# Fitting a nanobody to a helical face of a thioredoxin-like fold

The target was a thioredoxin-like fold domain-containing protein from Enterococcaceae, possibly one domain of a longer protein. The binder was a nanobody. Every structure here came from computation, and so did every change in binding; nothing was measured at the bench.

Target sequence: MDISVIKPEFVNDLNGIKIGSNQAPKKIIEFMNLRCPFCKQWFEDSQELLTKAVIEGKVQRIIKLLDKDKESLQRGNIMHEYISDDSEKALQQIQQVYASQENWKELSLEQVANYAEKTLQLEQQPNQNLQQEIRNEADQANIKFVPTILVDDFIFNESVTQDELKEYLSL

Starting nanobody: QVQLVESGGALVQPGGSLRLSCAASGFTISNGIVRWYRQAPGKEREWVAGMMSALGRSSYEDSVKGRFTISRDDARNTVYLQMNSLKPEDTAVYYCNVQKRRQYWGQGTQVTVSS

A model of the two together, with the target as the first chain:
Amino acid sequence: MDISVIKPEFVNDLNGIKIGSNQAPKKIIEFMNLRCPFCKQWFEDSQELLTKAVIEGKVQRIIKLLDKDKESLQRGNIMHEYISDDSEKALQQIQQVYASQENWKELSLEQVANYAEKTLQLEQQPNQNLQQEIRNEADQANIKFVPTILVDDFIFNESVTQDELKEYLSL
Amino acid sequence: QVQLVESGGALVQPGGSLRLSCAASGFTISNGIVRWYRQAPGKEREWVAGMMSALGRSSYEDSVKGRFTISRDDARNTVYLQMNSLKPEDTAVYYCNVQKRRQYWGQGTQVTVSS
Repeated sequence: MDISVIKPEFVNDLNGIKIGSNQAPKKIIEFMNLRCPFCKQWFEDSQELLTKAVIEGKVQRIIKLLDKDKESLQRGNIMHEYISDDSEKALQQIQQVYASQENWKELSLEQVANYAEKTLQLEQQPNQNLQQEIRNEADQANIKFVPTILVDDFIFNESVTQDELKEYLSL
Repeated sequence: QVQLVESGGALVQPGGSLRLSCAASGFTISNGIVRWYRQAPGKEREWVAGMMSALGRSSYEDSVKGRFTISRDDARNTVYLQMNSLKPEDTAVYYCNVQKRRQYWGQGTQVTVSS
């Protein structure tokens, strides 16, 4: 990932699913798509460390579910419509969606919607304004890949080590 | 209006137990992160324990792990801290905190562990 082309000044801490205190000393901004296997890797690998840091009040997570035009990732765009705007509920739903990714990742868009509704028992809750704001933000920031994670001046992907992540978050 | 009220603080001998309660009014604790902090005389307030309902996760400061248990009863709108095997270094004012879109703080309850 060539991070030199990313313009972090266009990335805000306002839009997205916010988990933890607005007053936390560190914010971690996570551009993700729910169909991306590397986003699943990032989410699962970071879960223990980030959950502890959020509970301690040291970190706020800001998850930006990014709709993508790439054919495979359009399945994730469907799943994004099934994520609640209530932050703790959203985090649980994202965990469910990633945990089941192998079961729906190759389905048609209609079948993905049916899987969300009937198997995962999620309700469609589209927020087209937020979805568009996140797309515009990513375009303005030149964020072309998921996952893209930002902490202060640090920009990285799922390949970050636990030690690097602790250092970036001052944990 | 909006209020968190801690209770249950007491004087107790080393090795003893206490259960702290934190009752919320004017808002609900459901879907919030609940925490306990403490502040000993002359020291900064420190995080002790916290609980996030979404993932069924609790976390503890290392010195209290295994001795303290945070819990919540959303129906009673109350947060608890069970403190076992108390030590003199646990002496502090204990504060309840609930994080939703904003943070709510209690006024504190005094715990004193002394012979």

Residues were numbered sequentially along each chain. The nanobody sat across two target helices, one running through Gln47 to Glu56 and the other through Glu88 to Gln95, and it also reached a loop at Gly20 to Gln23. In its first CDR, Asn31 hydrogen-bonded to the target's Asp86, the backbone of Ile33 bonded to Glu88, and the side chain of Arg35 bonded to the backbone of Val54 and Ile55. In the second, Met52 rested on Val54 and Ile55, Ser53 and Ala54 met Glu88, Leu55 lay among Gln47, Leu91 and Gln95, Arg57 touched Thr51, and Ser59 touched Ile55. In the third, Gln99 lay against Gly20 and Ser21, and Gln103 hydrogen-bonded to Ser21. Framework residue Trp47 leaned on Glu56.

The site was therefore mixed: oily patches at Val54, Ile55 and Leu91, with acidic residues around them. Each variant below was built on the best design so far.

## 1. Gly32Ser/Gln99Val

Gly32, in the first CDR, only grazed the target's Glu88. Gln99, in the third, lay against Gly20 and Ser21. The first mutation added a small hydroxyl; the second exchanged a polar side chain for an oily one.

This variant was computed to be unfavorable, so the starting design stayed in place. Ser32 still only grazed Glu88, and Val99 kept Ser21 but not Gly20. Met52 gained Thr51, while the Ile33 backbone bond to Glu88 and the Gln103 bond to Ser21 disappeared. Losing those two hydrogen bonds may explain the result.

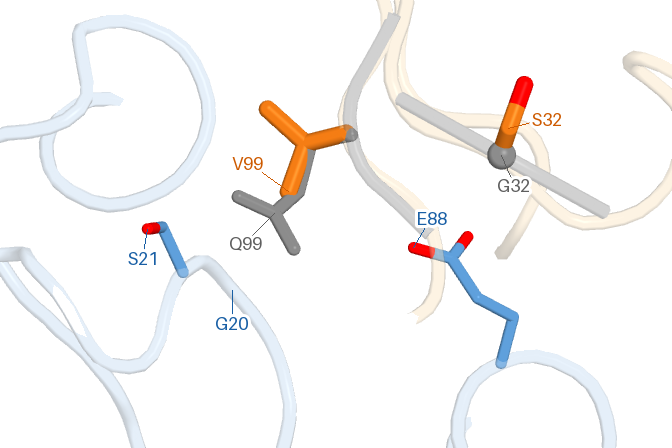
Close-up of Gln99Val and Gly32Ser, with the old side chains in gray, the new ones in orange, and target residues Gly20, Ser21 and Glu88 in blue. The close-ups each come from a single predicted structure, whose polar contacts are dashed; only those that persist from model to model count as bonds in the text.

## 2. Ile33Arg/Leu55His/Gln103Ser

Ile33 held Glu88 through its backbone. Leu55, in the second CDR, rested on Gln47, Leu91 and Gln95, and Gln103 bonded to Ser21. These mutations put polar or charged groups at two oily positions and shortened the side chain at the third.

The result was a large predicted loss, and the best design so far did not change. The model could not place this variant reliably on the target, so there were no new contacts to read. Polar groups at two formerly oily positions may have suited the site poorly, but the three mutations came together and cannot be separated.

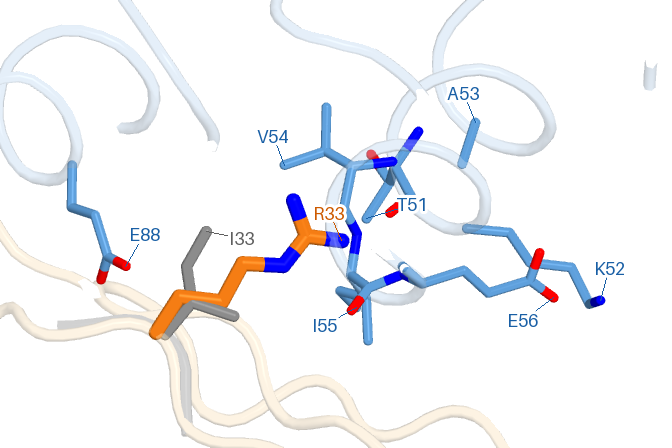
Close-up of Ile33Arg, with the variant laid onto the earlier design's pose, near target residues Thr51 to Ile55, Glu56 and Glu88.

## 3. Gly32Ala/Leu55Asn

Gly32 again offered only its light brush with Glu88, and Leu55 its contacts with Gln47, Leu91 and Gln95. Here Gly32 gained a methyl group, and Leu55 became a shorter, polar residue.

By the score this variant was far inferior, and the starting design was kept. Its placement was again too uncertain to interpret. Asn is a weaker partner than Leu for an oily neighbor such as Leu91, which may have contributed, though the Gly32 mutation cannot be cleared.

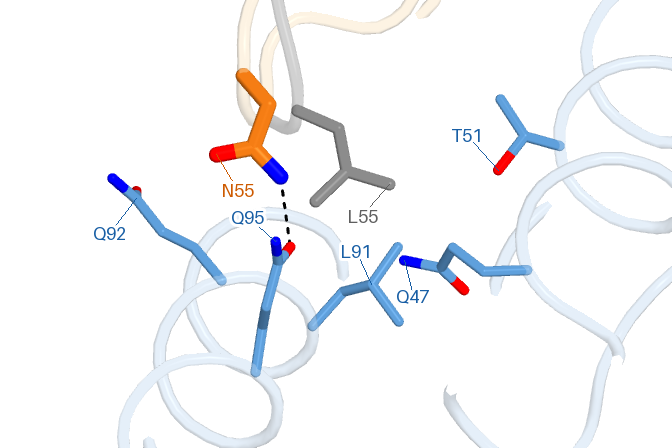
Close-up of Leu55Asn, with target residues Gln47, Thr51, Leu91, Gln92 and Gln95.

## 4. Ser53Asn/Ser59Leu

Both residues belong to the second CDR. Ser53 bonded to Glu88 through its backbone and its side chain alike, while Ser59 rested on Ile55. Asn is larger than Ser but still polar; Leu is larger and oily.

Binding was predicted to diminish greatly, so neither mutation was carried forward. No dependable pose emerged. Leu59 might have been expected to suit Ile55, but both new side chains were bulkier than Ser, and crowding is one possible reason.

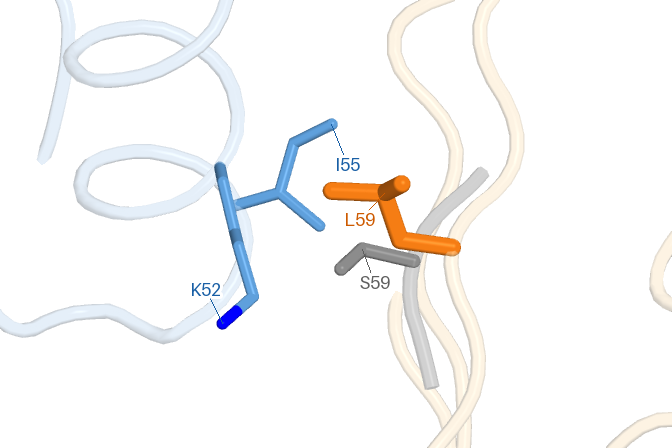
Close-up of Ser59Leu, with target residues Lys52 and Ile55.

## 5. Asn31Tyr/Ile33Asn/Gln99Asn

Asn31 hydrogen-bonded to Asp86, Ile33 held Glu88 through its backbone, and Gln99 lay against Gly20 and Ser21. The variant placed a large aromatic ring at 31, a polar group at 33 and a shorter amide at 99.

This was another strongly unfavorable result by computation, and the starting design remained the reference. The model gave no trustworthy placement. Replacing oily Ile33 with polar Asn is a plausible contributor, but nothing here isolates it.

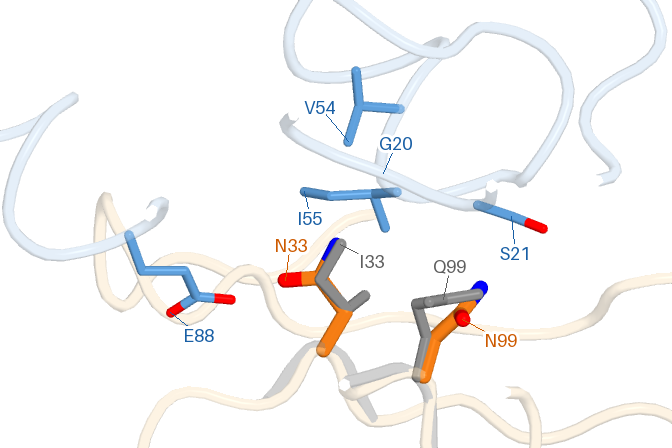
Close-up of Ile33Asn and Gln99Asn, with the variant laid onto the earlier design's pose, near target residues Gly20, Ser21, Val54, Ile55 and Glu88.

## 6. Met52Phe/Gln103Glu

Met52, in the second CDR, rested on Val54 and Ile55. Gln103, in the third, hydrogen-bonded to Ser21. The mutations brought in an aromatic ring at 52 and a negative charge at 103.

This variant was superior by the score and became the best design so far, with both mutations carried forward. Phe52 touched Ile19, Val54, Ile55, Glu88 and Leu91, and Glu103 kept its bond to Ser21 while also resting against it. Trp47 now bonded to the backbone of Ile55, and Arg57 formed a salt bridge with Glu48. In exchange, the Ile33 and Ser53 bonds to Glu88 and the Ser59 contact with Ile55 were lost. The likely reason is the large aromatic side chain meeting more of the oily surface.

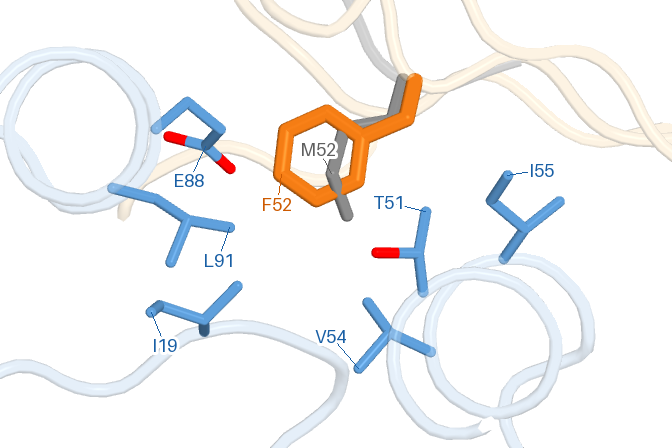
Close-up of Met52Phe, with target residues Ile19, Thr51, Val54, Ile55, Glu88 and Leu91.

## 7. Arg35Lys/Leu55Asn/Arg101Tyr

In the new reference, the Arg35 side chain bonded to the backbone of Val54 and Ile55, Leu55 rested on Thr51 and Leu91, and Arg101, in the third CDR, formed a salt bridge with Asp85. Lys kept the charge at 35, Asn made 55 polar, and Tyr removed the charge at 101.

A large loss was predicted, and the best design so far held. The pose could not be trusted. Tyr101 could not replace the charge attraction to Asp85, one possible cost among three mutations made together.

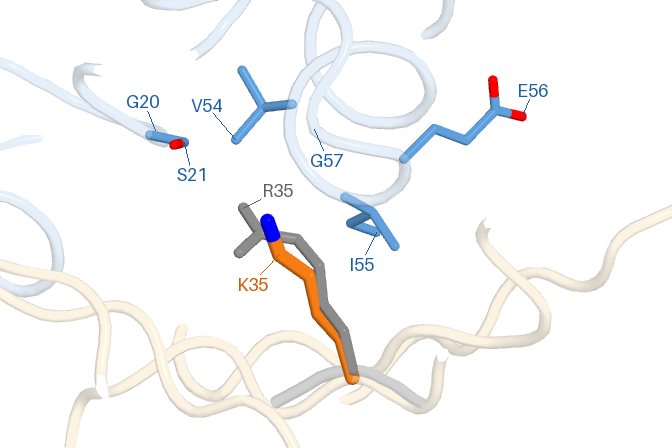
Close-up of Arg35Lys, with the variant laid onto the earlier design's pose, near target residues Gly20, Ser21 and Val54 to Gly57.

## 8. Arg35Thr/Leu55Tyr/Arg57Trp

Arg35 and Leu55 had the contacts just described. Arg57, in the second CDR, paired with Glu48 and rested on Thr51. The mutations shortened 35, put an aromatic hydroxyl at 55 and exchanged charge for a broad ring at 57.

The variant was computed to be unfavorable, and its mutations were dropped. Tyr55 met Thr51 and bonded to Gln95, while Trp57 covered Glu48, Thr51 and Lys52. Asn31 gained Lys89, Ile33 gained Ile19, and Phe52 exchanged Ile19 for Thr51. Thr35, however, only grazed Ile55. The loss of the Arg35 bonds may have outweighed the new contacts.

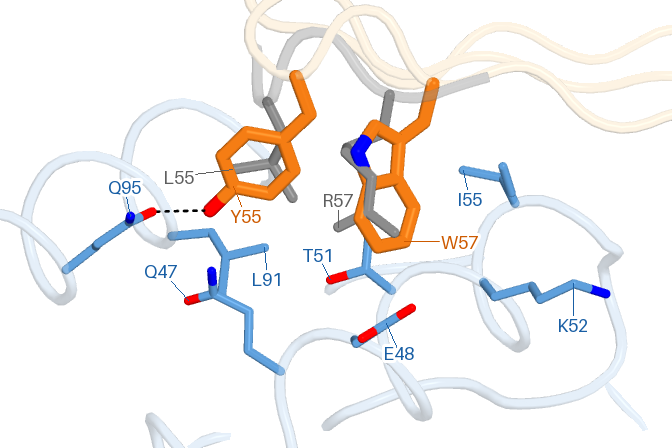
Close-up of Arg57Trp and Leu55Tyr, with target residues Gln47, Glu48, Thr51, Lys52, Ile55, Leu91 and Gln95.

## 9. Asn31Ala/Gly50Arg

By now Asn31 only skimmed Glu88, and Gly50, at the start of the second CDR, only skimmed Ile55. One mutation trimmed a side chain; the other added a long, charged one.

Despite those slight contacts, the score was far inferior, and the best design so far stayed. No reliable pose was found. Putting a large charged group where there had been no side chain may have been disruptive, though Asn31Ala could also have played a part.

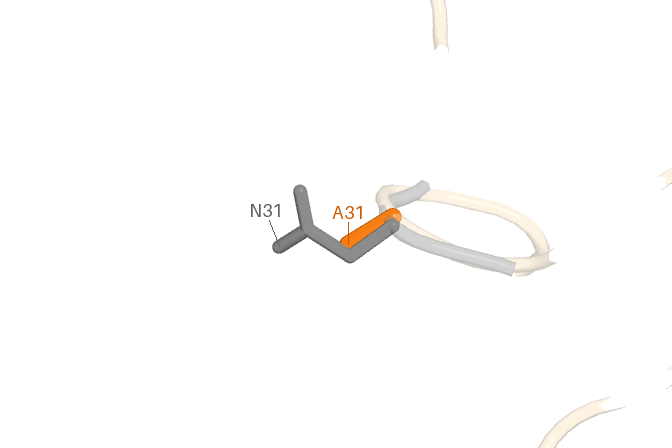
Close-up of Asn31Ala, with the variant laid onto the earlier design's pose and no target residue close enough to be drawn.

## 10. Gly32Arg/Ala54Gln

Gly32 grazed Glu88, and Ala54, in the second CDR, rested against the same residue. Arg brought a positive charge near that acid, and Gln a longer polar side chain.

Binding was predicted to diminish sharply, so neither mutation was kept. Gln54 still lay against Glu88, but Arg32 found no lasting partner. Ser59 regained Ile55, and the backbone of Arg101 bonded to Asn22. These contacts do not explain so large a loss.

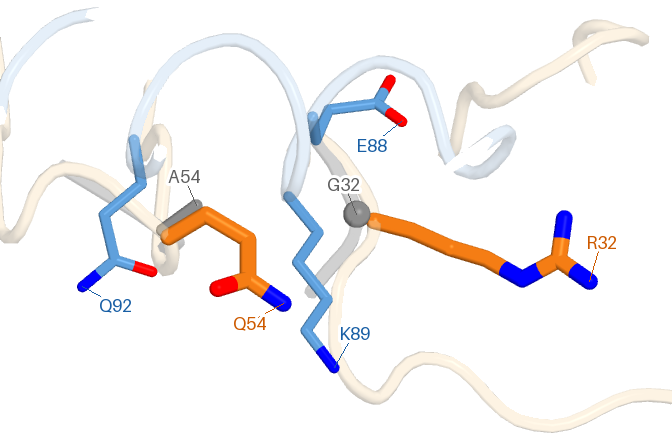
Close-up of Ala54Gln and Gly32Arg, with target residues Glu88, Lys89 and Gln92.

## 11. Ile33Ser/Arg101Tyr

Ile33 now lightly touched Gly20, Val54, Ile55 and Glu88, while Arg101 held its salt bridge with Asp85. Ser made 33 small and polar, and Tyr again removed the charge at 101.

The computed effect was strongly unfavorable, and the reference did not move. The variant had no dependable placement. Ser offers less oily surface to Val54 and Ile55, which may have mattered, but the two mutations remain entangled.

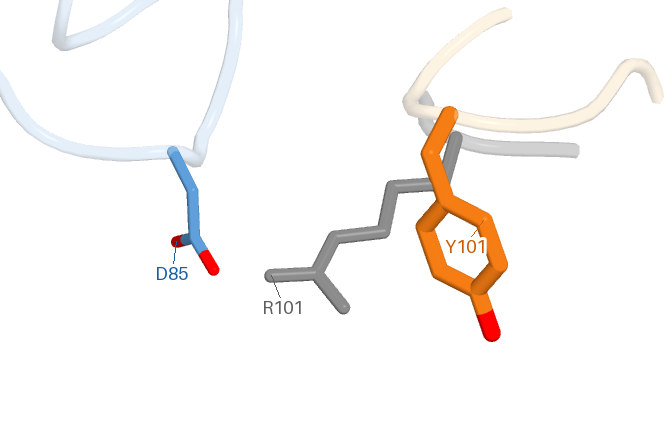
Close-up of Arg101Tyr, with the variant laid onto the earlier design's pose, near target residue Asp85.

## 12. Arg57Asp/Lys100Tyr

Arg57 paired with Glu48 and rested on Thr51. Lys100, in the third CDR, only grazed Glu88. The first mutation reversed a charge, and the second replaced a charge with an aromatic hydroxyl.

This gave a predicted loss, and the best design so far stood. Tyr100 bonded to Asp86 and rested on it, but Asp57 kept only Thr51. Phe52 lost Val54, and Leu55 lost Leu91. A negative side chain near Glu48 would be expected to repel where Arg had attracted, a likely part of the cost.

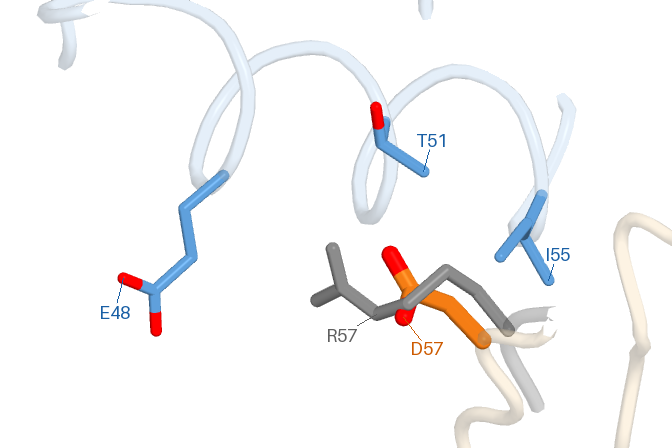
Close-up of Arg57Asp, with target residues Glu48, Thr51 and Ile55.

## 13. Ala54Lys/Glu103Tyr

Ala54 rested against Glu88, and Glu103 both bonded to Ser21 and lay against it. Lys offered a positive charge near an acid, while Tyr replaced a compact acid with a ring.

On charge alone, Lys54 might have looked promising, yet the variant was far inferior by the score and was set aside. The model reached no settled pose. Both new side chains were larger than those they replaced, so poor fit is a possible reason.

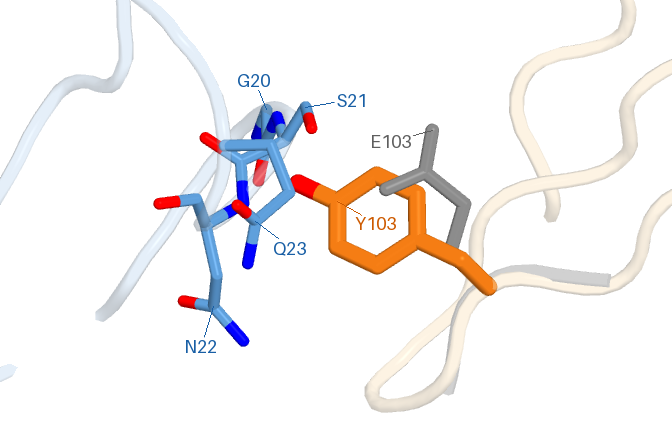
Close-up of Glu103Tyr, with the variant laid onto the earlier design's pose, near target residues Gly20, Ser21, Asn22 and Gln23.

## 14. Gly56Glu/Gln99Asp

Gly56, in the second CDR, had no lasting contact with the target. The Gln99 side chain bonded to the backbone of Gly20 and rested on Gly20 and Ser21. Both mutations introduced a negative charge.

The variant was computed to be favorable and became the best design so far, carrying both mutations forward. Glu56 still had no lasting contact. Asp99 stayed against Gly20 and bonded to the backbone of Ser21, but its charge lay close to that of Glu88, which would normally count against it. The contacts do not account for the gain.

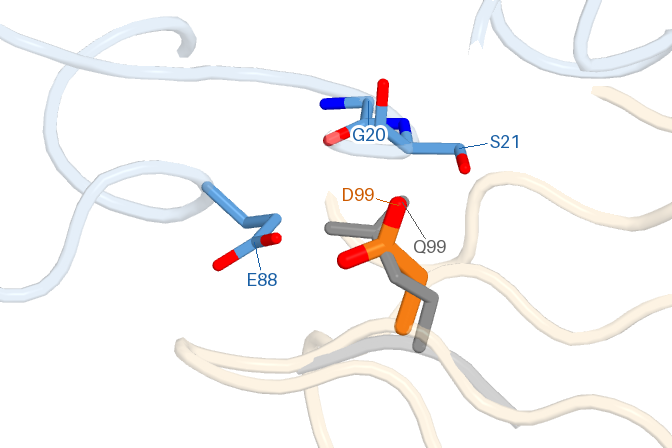
Close-up of Gln99Asp, with target residues Gly20, Ser21 and Glu88.

## 15. Ala54Ser/Arg57Thr

Ala54 lay against Glu88 and bonded to Gln92 through its backbone. Arg57 still paired with Glu48 and touched Thr51. Ser added a hydroxyl, and Thr gave up a charge for a smaller side chain.

This variant was inferior by the score, so both mutations were left behind. Ser54 bonded to Glu88 through backbone and side chain, and Thr57 rested on Thr51 and Ile55. The salt bridge was gone, but so was the closeness of Asp99 to Glu88. With changes in both directions, the contacts do not settle the cause.

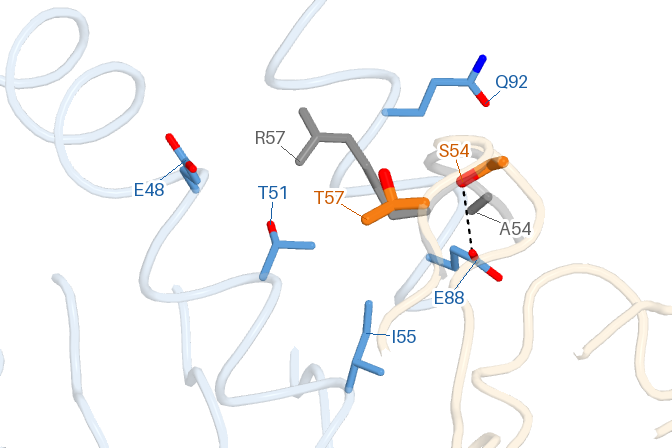
Close-up of Ala54Ser and Arg57Thr, with target residues Glu48, Thr51, Ile55, Glu88 and Gln92.

## 16. Asp99Val/Lys100His/Arg101Gly

All three residues are in the third CDR. Asp99 met Gly20 and Ser21 with its charge near Glu88, Lys100 grazed Glu88, and Arg101 now only brushed Asp85 and Asp86. The mutations removed charge at 99, put an aromatic ring at 100 and stripped the side chain from 101.

Here binding was predicted to improve, and all three mutations joined the best design so far. Val99 rested on Gly20, His100 bonded to Asp86 and lay against it, and the backbone of Gly101 bonded to Glu88. Arg35 lost its bond to the backbone of Ile55, and Ala54 lost its firmer contacts. Removing the like charge near Glu88 is a plausible contribution, though the three mutations were not separated.

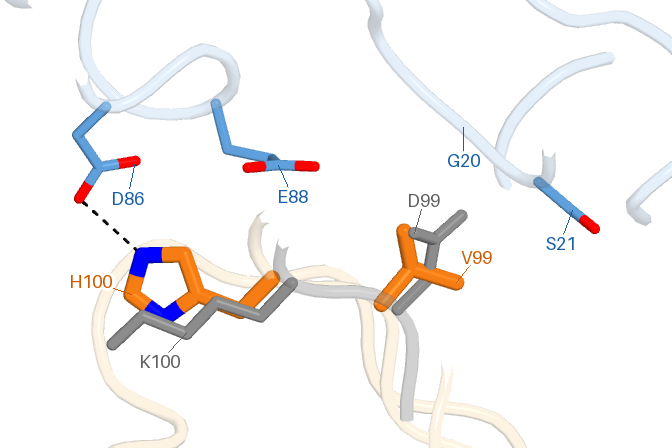
Close-up of Asp99Val and Lys100His, with target residues Gly20, Ser21, Asp86 and Glu88.

## 17. Ala54Ser/Arg57Thr/His100Lys

Ala54 now only skimmed Glu88, Lys89 and Gln92. Arg57 kept Glu48 and Thr51, and His100 kept Asp86. This variant repeated two earlier mutations and returned 100 to Lys.

It was computed to be unfavorable, and the reference was retained. The Ser54 side chain bonded to the backbone of Glu88 and rested on Gln92, Thr57 met Thr51 and Ile55, and Phe52 gained Thr51. Lys100 merely grazed Asp86 and Glu88. Contacts were both won and lost, so they do not identify the cause.

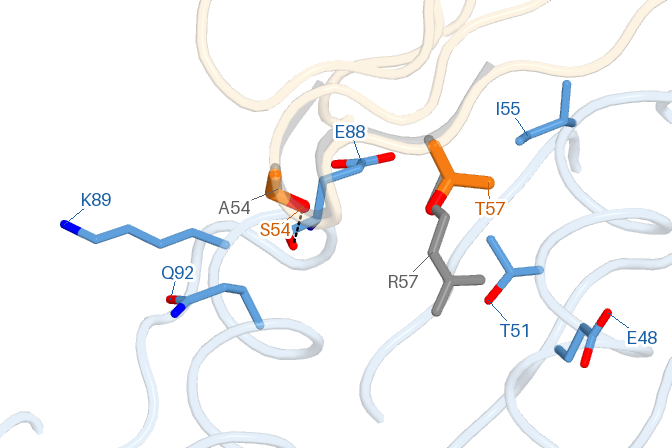
Close-up of Arg57Thr and Ala54Ser, with target residues Glu48, Thr51, Ile55, Glu88, Lys89 and Gln92.

## 18. Arg57Thr/His100Lys

This variant left Ala54 alone. Arg57 again gave up its pairing with Glu48, and His100 its bond to Asp86.

The score was essentially unchanged, and the best design so far was kept. Thr57 rested on Thr51 and Ile55, Phe52 gained Thr51, and Lys100 only grazed Asp86 and Glu88. The Thr57 contacts may have offset what was lost. The comparison with the previous variant is useful: the two differed only by Ala54Ser, which points to that mutation as the source of the earlier predicted loss.

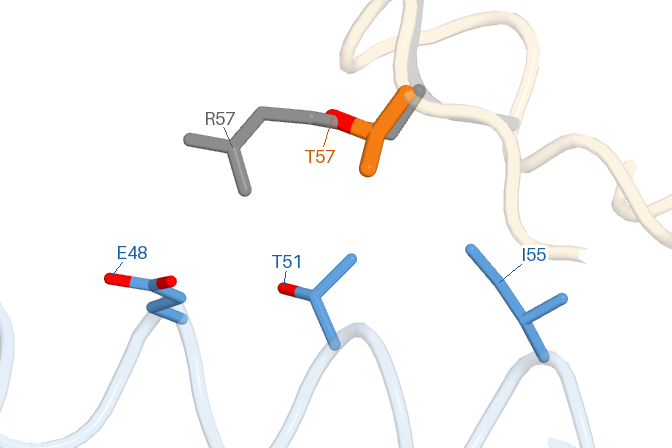
Close-up of Arg57Thr, with target residues Glu48, Thr51 and Ile55.

## The final design

The best design overall was the one reached with Asp99Val/Lys100His/Arg101Gly. Relative to the start it carried Met52Phe, Gly56Glu, Gln99Val, Lys100His, Arg101Gly and Gln103Glu, and it was computed to be far superior.

Final nanobody: QVQLVESGGALVQPGGSLRLSCAASGFTISNGIVRWYRQAPGKEREWVAGMFSALERSSYEDSVKGRFTISRDDARNTVYLQMNSLKPEDTAVYYCNVVHGREYWGQGTQVTVSS

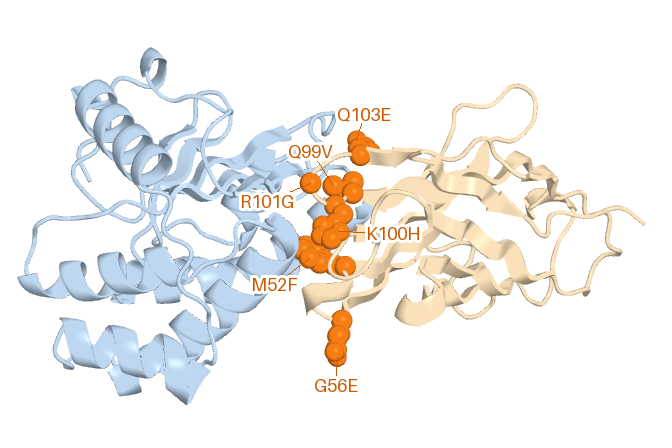
The whole final complex, with the target in pale blue, the binder in pale orange, and the side chains that differ from the start shown as orange spheres.

## What this target wants from a binder

The predictions favor a large aromatic side chain at position 52, where Phe reached Ile19, Val54, Ile55 and Leu91 on the target. It arrived together with Gln103Glu, so the gain is shared. At 103, they favor a side chain that can bond to Ser21, as Glu did; variants with Ser or Tyr there fared badly, though never alone.

Positions 33 and 55 appear to want oily side chains. Every polar or charged replacement tried at either was in a variant predicted to lose, always alongside other mutations. Arg35 is also best left alone on this evidence, since both Lys and Thr appeared in losing variants.

Ala54 is best kept small and plain. Gln and Lys came with large predicted losses, and even Ser looked costly in the one comparison that isolated it. Additions at Gly32 and Gly50, and changes at Asn31, Ser53 and Ser59, also accompanied losses, though none was tested alone.

Charge needs care near the target's acids. Arg57 can pair with Glu48, but Thr in its place, together with His100Lys, left the score unchanged, so the salt bridge looks helpful rather than essential; Asp there looks like a poor choice. At 100, His can bond to Asp86, yet Lys may be tolerated. At 99, Val suited the final design but not the first variant, where it came with Gly32Ser, so its value may depend on its surroundings. At 101, Gly did well once Arg had lost its salt bridge, whereas Tyr appeared only in losing variants.

In short, the predictions favor an aromatic anchor over the oily patch, compact residues beside Glu88, and polar contacts at the edges, with little reason to add bulk or negative charge close to the target's acids.